Q: The target is the PpiC domain of the chaperone SurA from Pseudoalteromonas atlantica: QAEYHLGHILIGFPPEPTDEDVSKAKDTAEKVLELLNNGSEFAKIATASSSGSKALEGGDLGWMNINSMPTLFAEAVQGTSKDDLIGPIRSGAGFHVLKIID

The starting binder is a nanobody, numbered sequentially along its chain: QVQLVESGGGLVQPGGSLRLSCAASGFTFSDYYMTWVRQAPGKGPEWIATISSSGFTYYDDSTKGRFTISRDNAKNTLYLQMTSLKPEDTALYYCAKQPYYIMRGGRGRYDYRGPGTQVTVSS

The two are predicted to dock like this:
Amino acid sequence: QAEYHLGHILIGFPPEPTDEDVSKAKDTAEKVLELLNNGSEFAKIATASSSGSKALEGGDLGWMNINSMPTLFAEAVQGTSKDDLIGPIRSGAGFHVLKIID
Amino acid sequence: QVQLVESGGGLVQPGGSLRLSCAASGFTFSDYYMTWVRQAPGKGPEWIATISSSGFTYYDDSTKGRFTISRDNAKNTLYLQMTSLKPEDTALYYCAKQPYYIMRGGRGRYDYRGPGTQVTVSS
Repeated sequence: QAEYHLGHILIGFPPEPTDEDVSKAKDTAEKVLELLNNGSEFAKIATASSSGSKALEGGDLGWMNINSMPTLFAEAVQGTSKDDLIGPIRSGAGFHVLKIID
Repeated sequence: QVQLVESGGGLVQPGGSLRLSCAASGFTFSDYYMTWVRQAPGKGPEWIATISSSGFTYYDDSTKGRFTISRDNAKNTLYLQMTSLKPEDTALYYCAKQPYYIMRGGRGRYDYRGPGTQVTVSS
């Protein structure tokens, strides 16, 4: 079974978000992805911008078995390689950006 | 049903320009990342460029500076402006729909793609 070392950024929106809340969060998540694609350091962007539980740890989720991660992430990471960036992926909490650290 | 229909290909001299279009229907075009890919005979698919829902653009190094991806969400249309064309740009060019972006550490991934439009660069 595949294991992935994941970095994670969440751009959250409020409970019961308006269409405008969703659109703003998506725009922010896409800006984050653009910065990362241009060489910005993932851990620094996560610390500065993420609402995720690991934000102050640079977004580091540690090593995760594909069966132990949320289904949404498991579907997105299949077939990816080290250093791939994935996103933005929508959930009830916001938009997610993932990095395949290894 | 998702449909992507490419047009604008043809025969062009080296150094010439072409503008490809991809007409989209059957989905909310403005919600999706869109991508141009090309495939020459006997070769694997080659990613060219991706444009996000908000208009951020990403290019492969081999065509960067010569090709420009753009979109018109009101017309549900994706474009590829190609300039300074070379014989090695000869290929079938097709557009593809993605639910989200995966930065190519070595691969792209697509939900659907069109049948393509042929670009032939020859003197």

How does it sit?

A: Its CDR2 lies against a target helix, with S52, S53 and S54 hydrogen-bonding around target K26, D27 and E30, and binder F56 and Y58 packing further along. In CDR1, Y33 rests on target E30 and P88. In CDR3, Y101 and M103 pair backbone to backbone with target strand residues G87 and L85. No binder here has been made or tested; structures and binding effects are all predictions.

Q: Suppose Y58F+G105K is introduced. What happens to binding?

A: Probably little, by prediction, so the start remains the working design. F58 spreads from target N37 onto L33 and E34, but K105 in CDR3 finds no lasting partner, and hydrogen bonds elsewhere are both gained and lost.

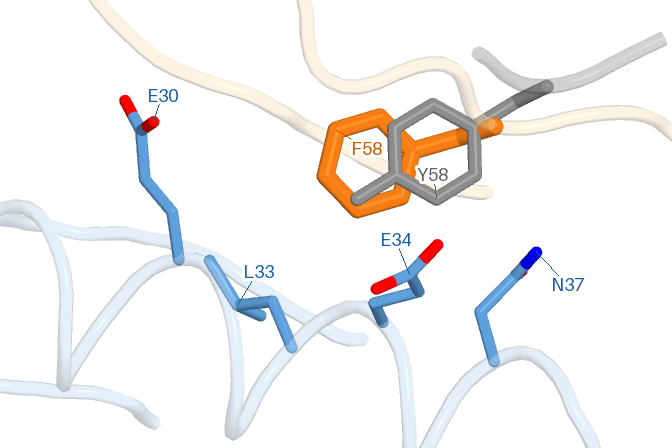
Y58F beside target L33, E34 and N37, with the old side chain gray, the new orange and target residues blue. Each close-up shows one of several predicted models, with close polar atoms joined by dashes; the text counts only contacts that most of the models share.

Q: Would Y33F+Y58F make binding worse or better?

A: Better, the predictions say, and this becomes the working design. F33 keeps target E30 and P88, while F58 again broadens its helix contact. Shedding hydroxyls may let the rings settle more closely, though neither edit is isolated.

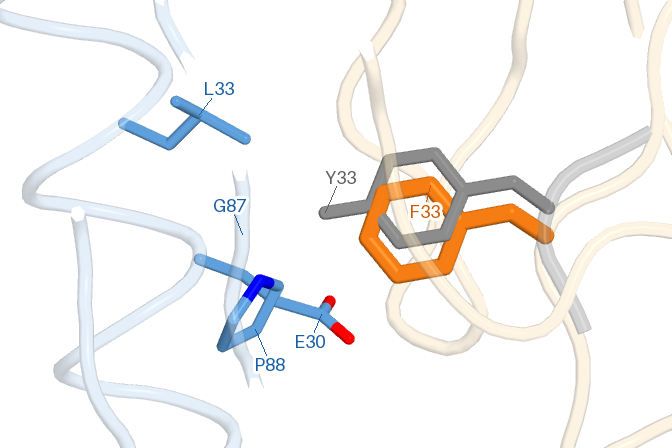
Y33F beside target E30 and P88.

Q: Does Y100D+I102P undermine what the working design does well?

A: Yes, severely, as modelled. Binder Y100 covers target I86 through I89, and I102 grazes the strand; the variant has no reliable placement. Plausibly aspartate suits that nonpolar patch poorly, or proline distorts the paired backbone.

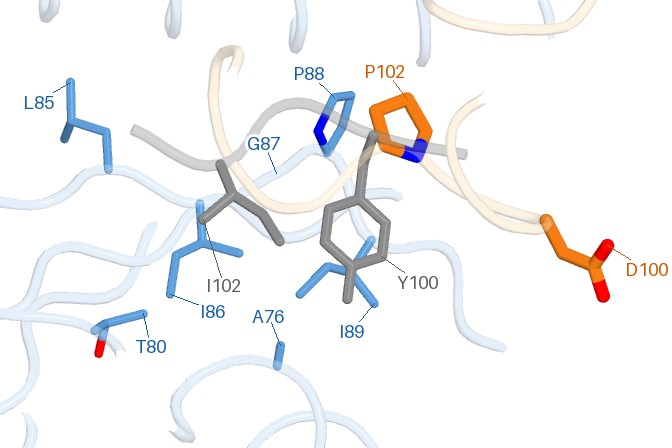
Y100D+I102P laid onto the working design's pose, near target L85 through I89.

Q: Is F58L+Y101F an upgrade?

A: No, it's a predicted downgrade. L58 keeps target E34 and N37, and F101 keeps the backbone bond to target G87. Both let go of target L33, however, which may leave that hydrophobic side chain poorly covered.

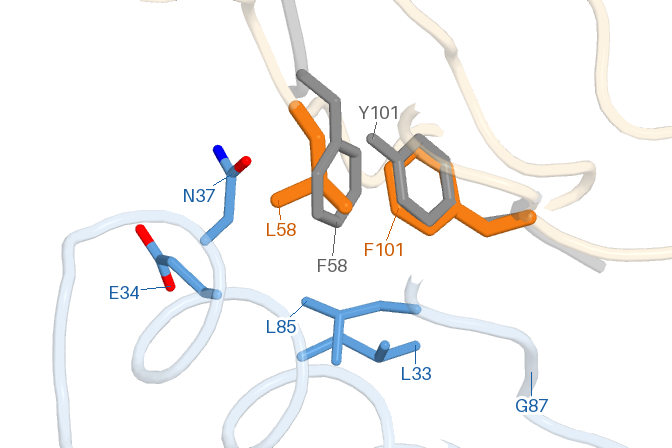
F58L+Y101F among target L33, E34, N37 and G87.

Q: What affinity change is expected for Y101W+I102Y?

A: A decrease is expected. W101 lies against target G87 but loses the backbone bond there and the contact with target L33. Y102, like isoleucine, only skims the strand. The added bulk may disturb the pairing.

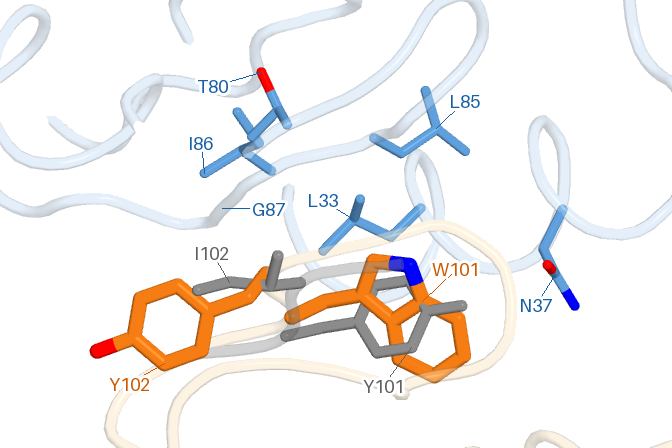
Y101W+I102Y near target L33, L85, I86 and G87.

Q: How would you describe the impact of F58S+Y100W?

A: Strongly negative, by prediction. S58 gives up the ring's helix packing and merely brushes target N37. W100, although larger than tyrosine, hardly reaches target G87 and P88. Both packing sites appear to loosen.

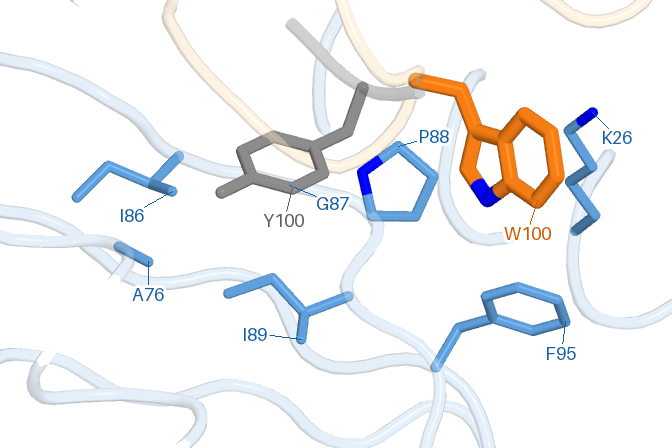
Y100W beside target I86 through I89.

Q: Suppose S53R+Y101L goes in. What happens?

A: Binding is predicted to improve, making this the working design. R53 trades hydrogen bonds for salt bridges with target D27 and E30, despite the nearby positive K26. L101 shifts its packing from target L33 to L85 and keeps the backbone bond. Either edit could be responsible.

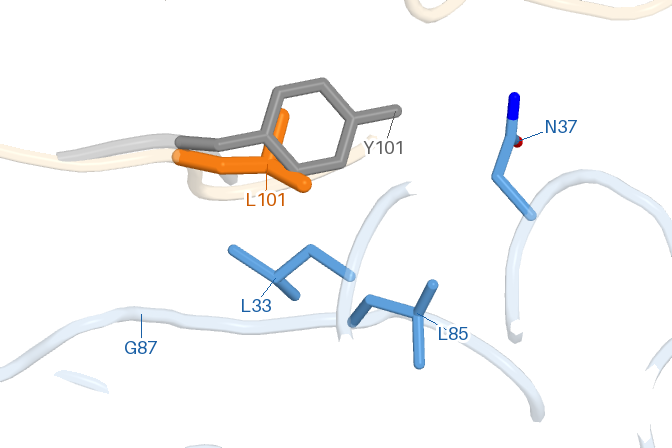
Y101L among target L33, L85 and G87.

Q: Would S52R+S54Y bind worse or better?

A: Far worse, as computed. Both CDR2 serines lightly touch target E30, and replacing them leaves no dependable pose. There may be too little room beside the helix for large side chains.

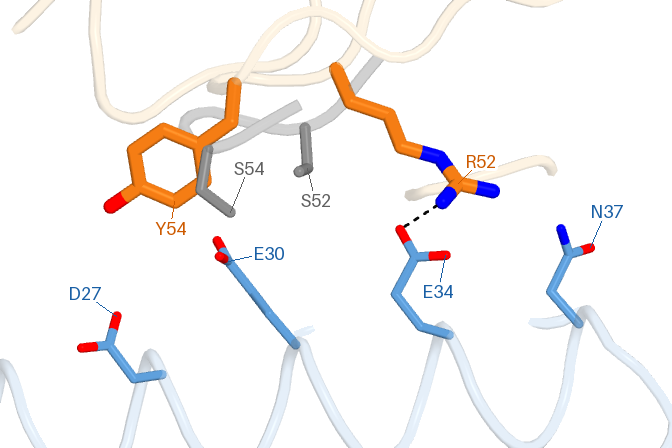
S52R+S54Y near target D27, E30 and E34.

Q: Does F33M+Y100F undermine the working design?

A: Yes, predicted binding falls sharply. M33 retains target E30 and P88, while F100 keeps the tyrosine's partners except target P88. So small a contact change doesn't explain so large a drop.

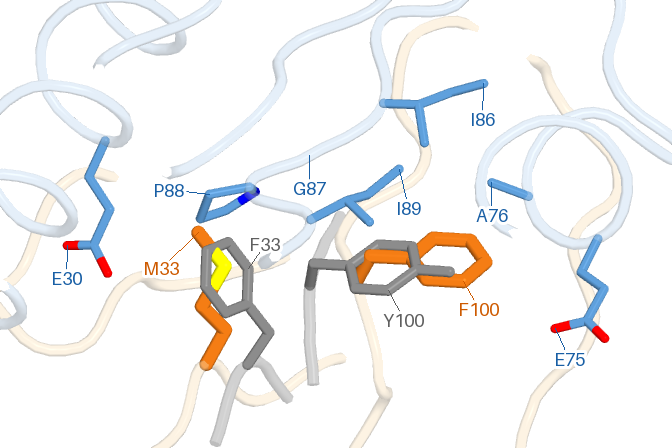
F33M+Y100F near target E30, A76 and I86 through I89.

Q: Is F33K+I102V an upgrade?

A: No, it's a steep predicted downgrade, with no trustworthy pose. Lysine might seem to suit target E30, but it removes the ring lying on E30 and P88. Valine trims a side chain that only grazes the target. Their effects can't be separated.

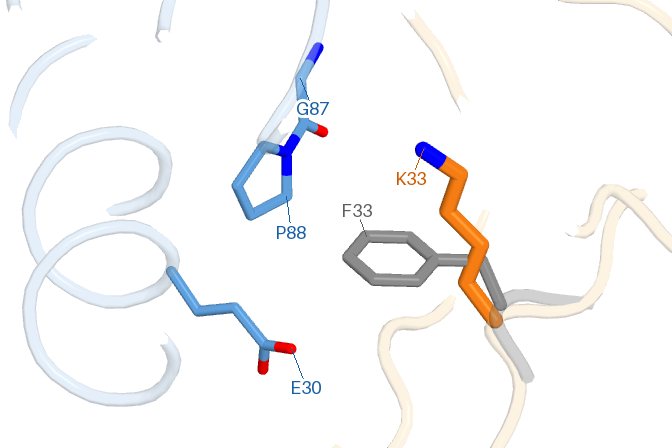
F33K laid onto the working design's pose, near target E30, G87 and P88.

Q: What should F56T+R104T do to affinity?

A: The prediction is a decrease. T56 holds target E34 but loses E30 and K31. In CDR3, T104 gives up arginine's salt bridge to target D84 and rests on loop residues G79 and T80. Reduced helix coverage and lost charge pairing may both matter.

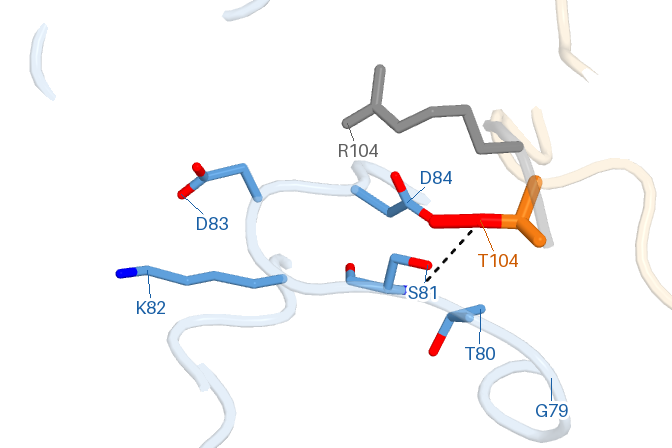
R104T beside target G79, T80 and D84.

Q: What is the impact of F58H+G105P?

A: Very negative, as modelled, and no convincing placement emerges. Histidine is more polar than the phenylalanine covering target L33, E34 and N37. Proline restricts CDR3 where glycine skirts target G79, T80 and D84. Either could spoil the fit.

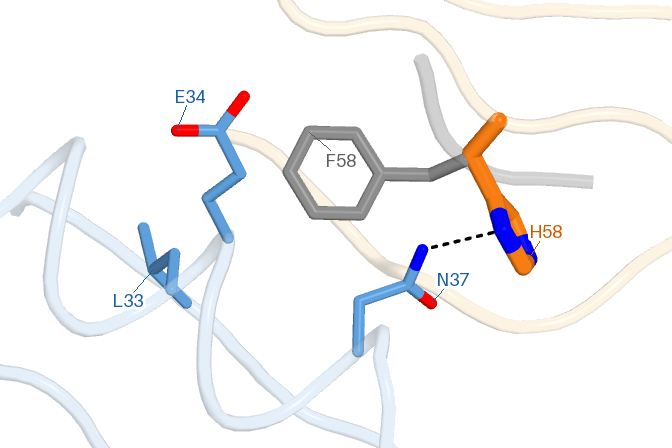
F58H beside target L33, E34 and N37.

Q: Suppose the binder takes R53Y+M103S. What follows?

A: Binding is expected to weaken. Y53 lies against target K26 and E30 without arginine's salt bridges. S103 keeps the strand pairing and adds a hydrogen bond to target L85's backbone, but loses methionine's packing on D84 and L85. The new bond apparently doesn't compensate.

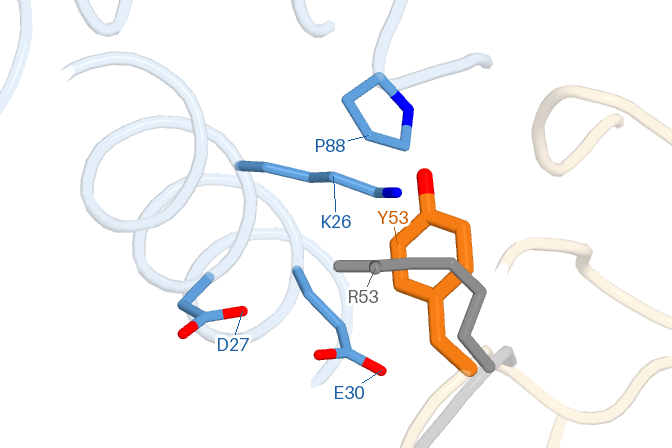
R53Y beside target K26, D27 and E30.

Q: Would Y100F+L101F make binding worse or better?

A: Much worse, by prediction. F100 keeps all the tyrosine's packing partners, while F101 loses target L85 but stays bonded to G87. Both designs containing Y100F fall sharply, suggesting the hydroxyl matters, though the contacts don't show why.

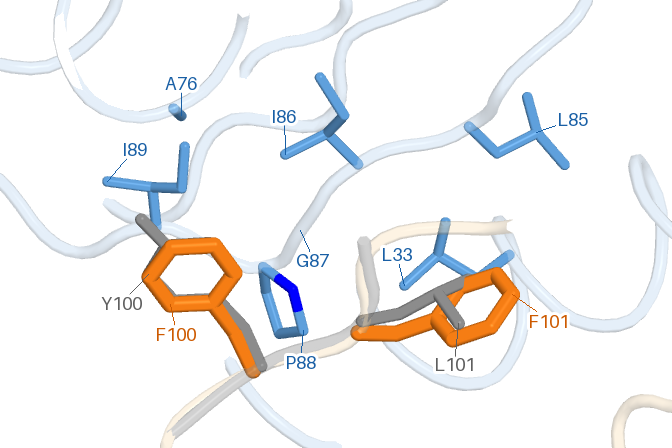
Y100F+L101F near target L33, A76 and L85 through I89.

Q: Does F33Y+R104Y undermine the working design?

A: Yes, heavily, in the predictions, leaving the pose uncertain. Y33 restores a hydroxyl where phenylalanine meets target E30 and P88, and Y104 cannot form arginine's salt bridge with target D84. Either may contribute.

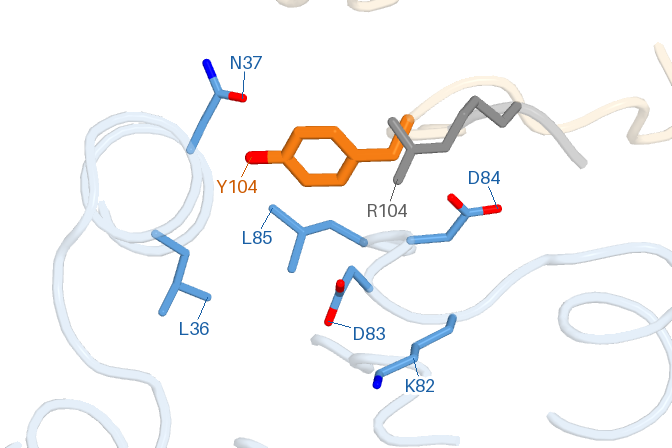
R104Y laid onto the working design's pose, near target D83, D84 and L85.

Q: Is L101V+R107S an upgrade?

A: No, it's a large computed downgrade. V101 keeps the backbone bond but loses target L85, perhaps because valine is shorter. In CDR3, S107 loses arginine's faint touch on target G79. Binder Y100 also slips off target P88.

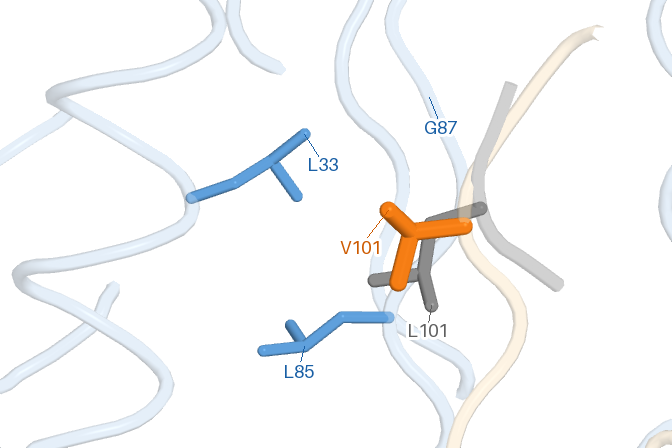
L101V among target L33, L85 and G87.

Q: What affinity change is expected for R53S+M103T?

A: A predicted increase, and both edits are kept. S53 exchanges the salt bridges for a hydrogen bond to target K26. T103 loses methionine's packing but bonds to target L85's backbone through both its own backbone and its hydroxyl. Binder S54, Y59 and K64 gain bonds to target D27, N37 and N38, respectively. S103 makes the same bonds as T103 in a design that fares worse, so those alone can't explain the gain.

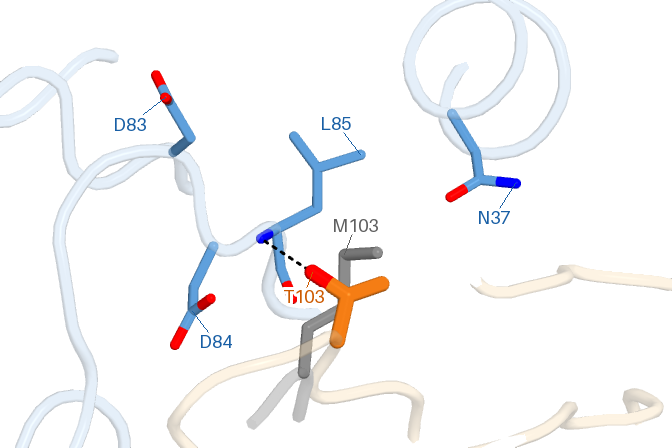
M103T beside target N37, D84 and L85.

Q: Which design ranks highest overall?

A: The one carrying Y33F+Y58F+Y101L+M103T, with a confidently modelled interface and far better predicted binding than the start: QVQLVESGGGLVQPGGSLRLSCAASGFTFSDYFMTWVRQAPGKGPEWIATISSSGFTFYDDSTKGRFTISRDNAKNTLYLQMTSLKPEDTALYYCAKQPYLITRGGRGRYDYRGPGTQVTVSS

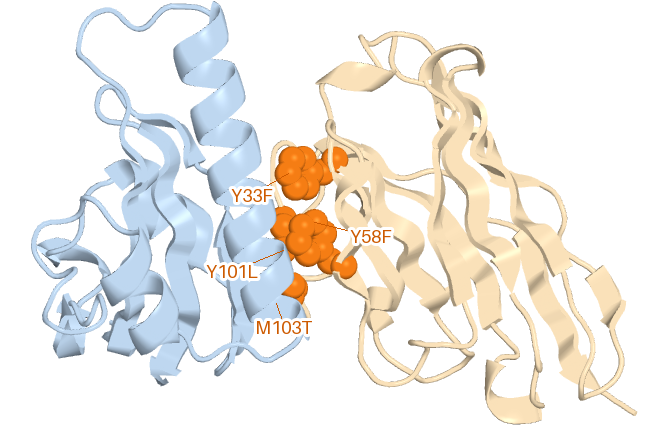
The final complex, with the target pale blue, the binder pale orange and side chains differing from the start as orange spheres.

Q: What does this target want from a binder?

A: Toward the helix, the predictions favor phenylalanines at binder positions 33, 56 and 58, covering target residues from E30 to N37, and small hydrogen-bonding serines at binder 52 and 54. Position 53 accommodates serine or arginine.

Along the strand, they favor tyrosine at binder 100, leucine at 101 and threonine at 103, with backbone pairing to target G87 and L85 intact.

They disfavor bulk at binder 52 and 54, smaller or polar replacements for the phenylalanines, prolines in CDR3, and every replacement tried for Y100. Because the edits come in pairs, each single-position preference remains an inference.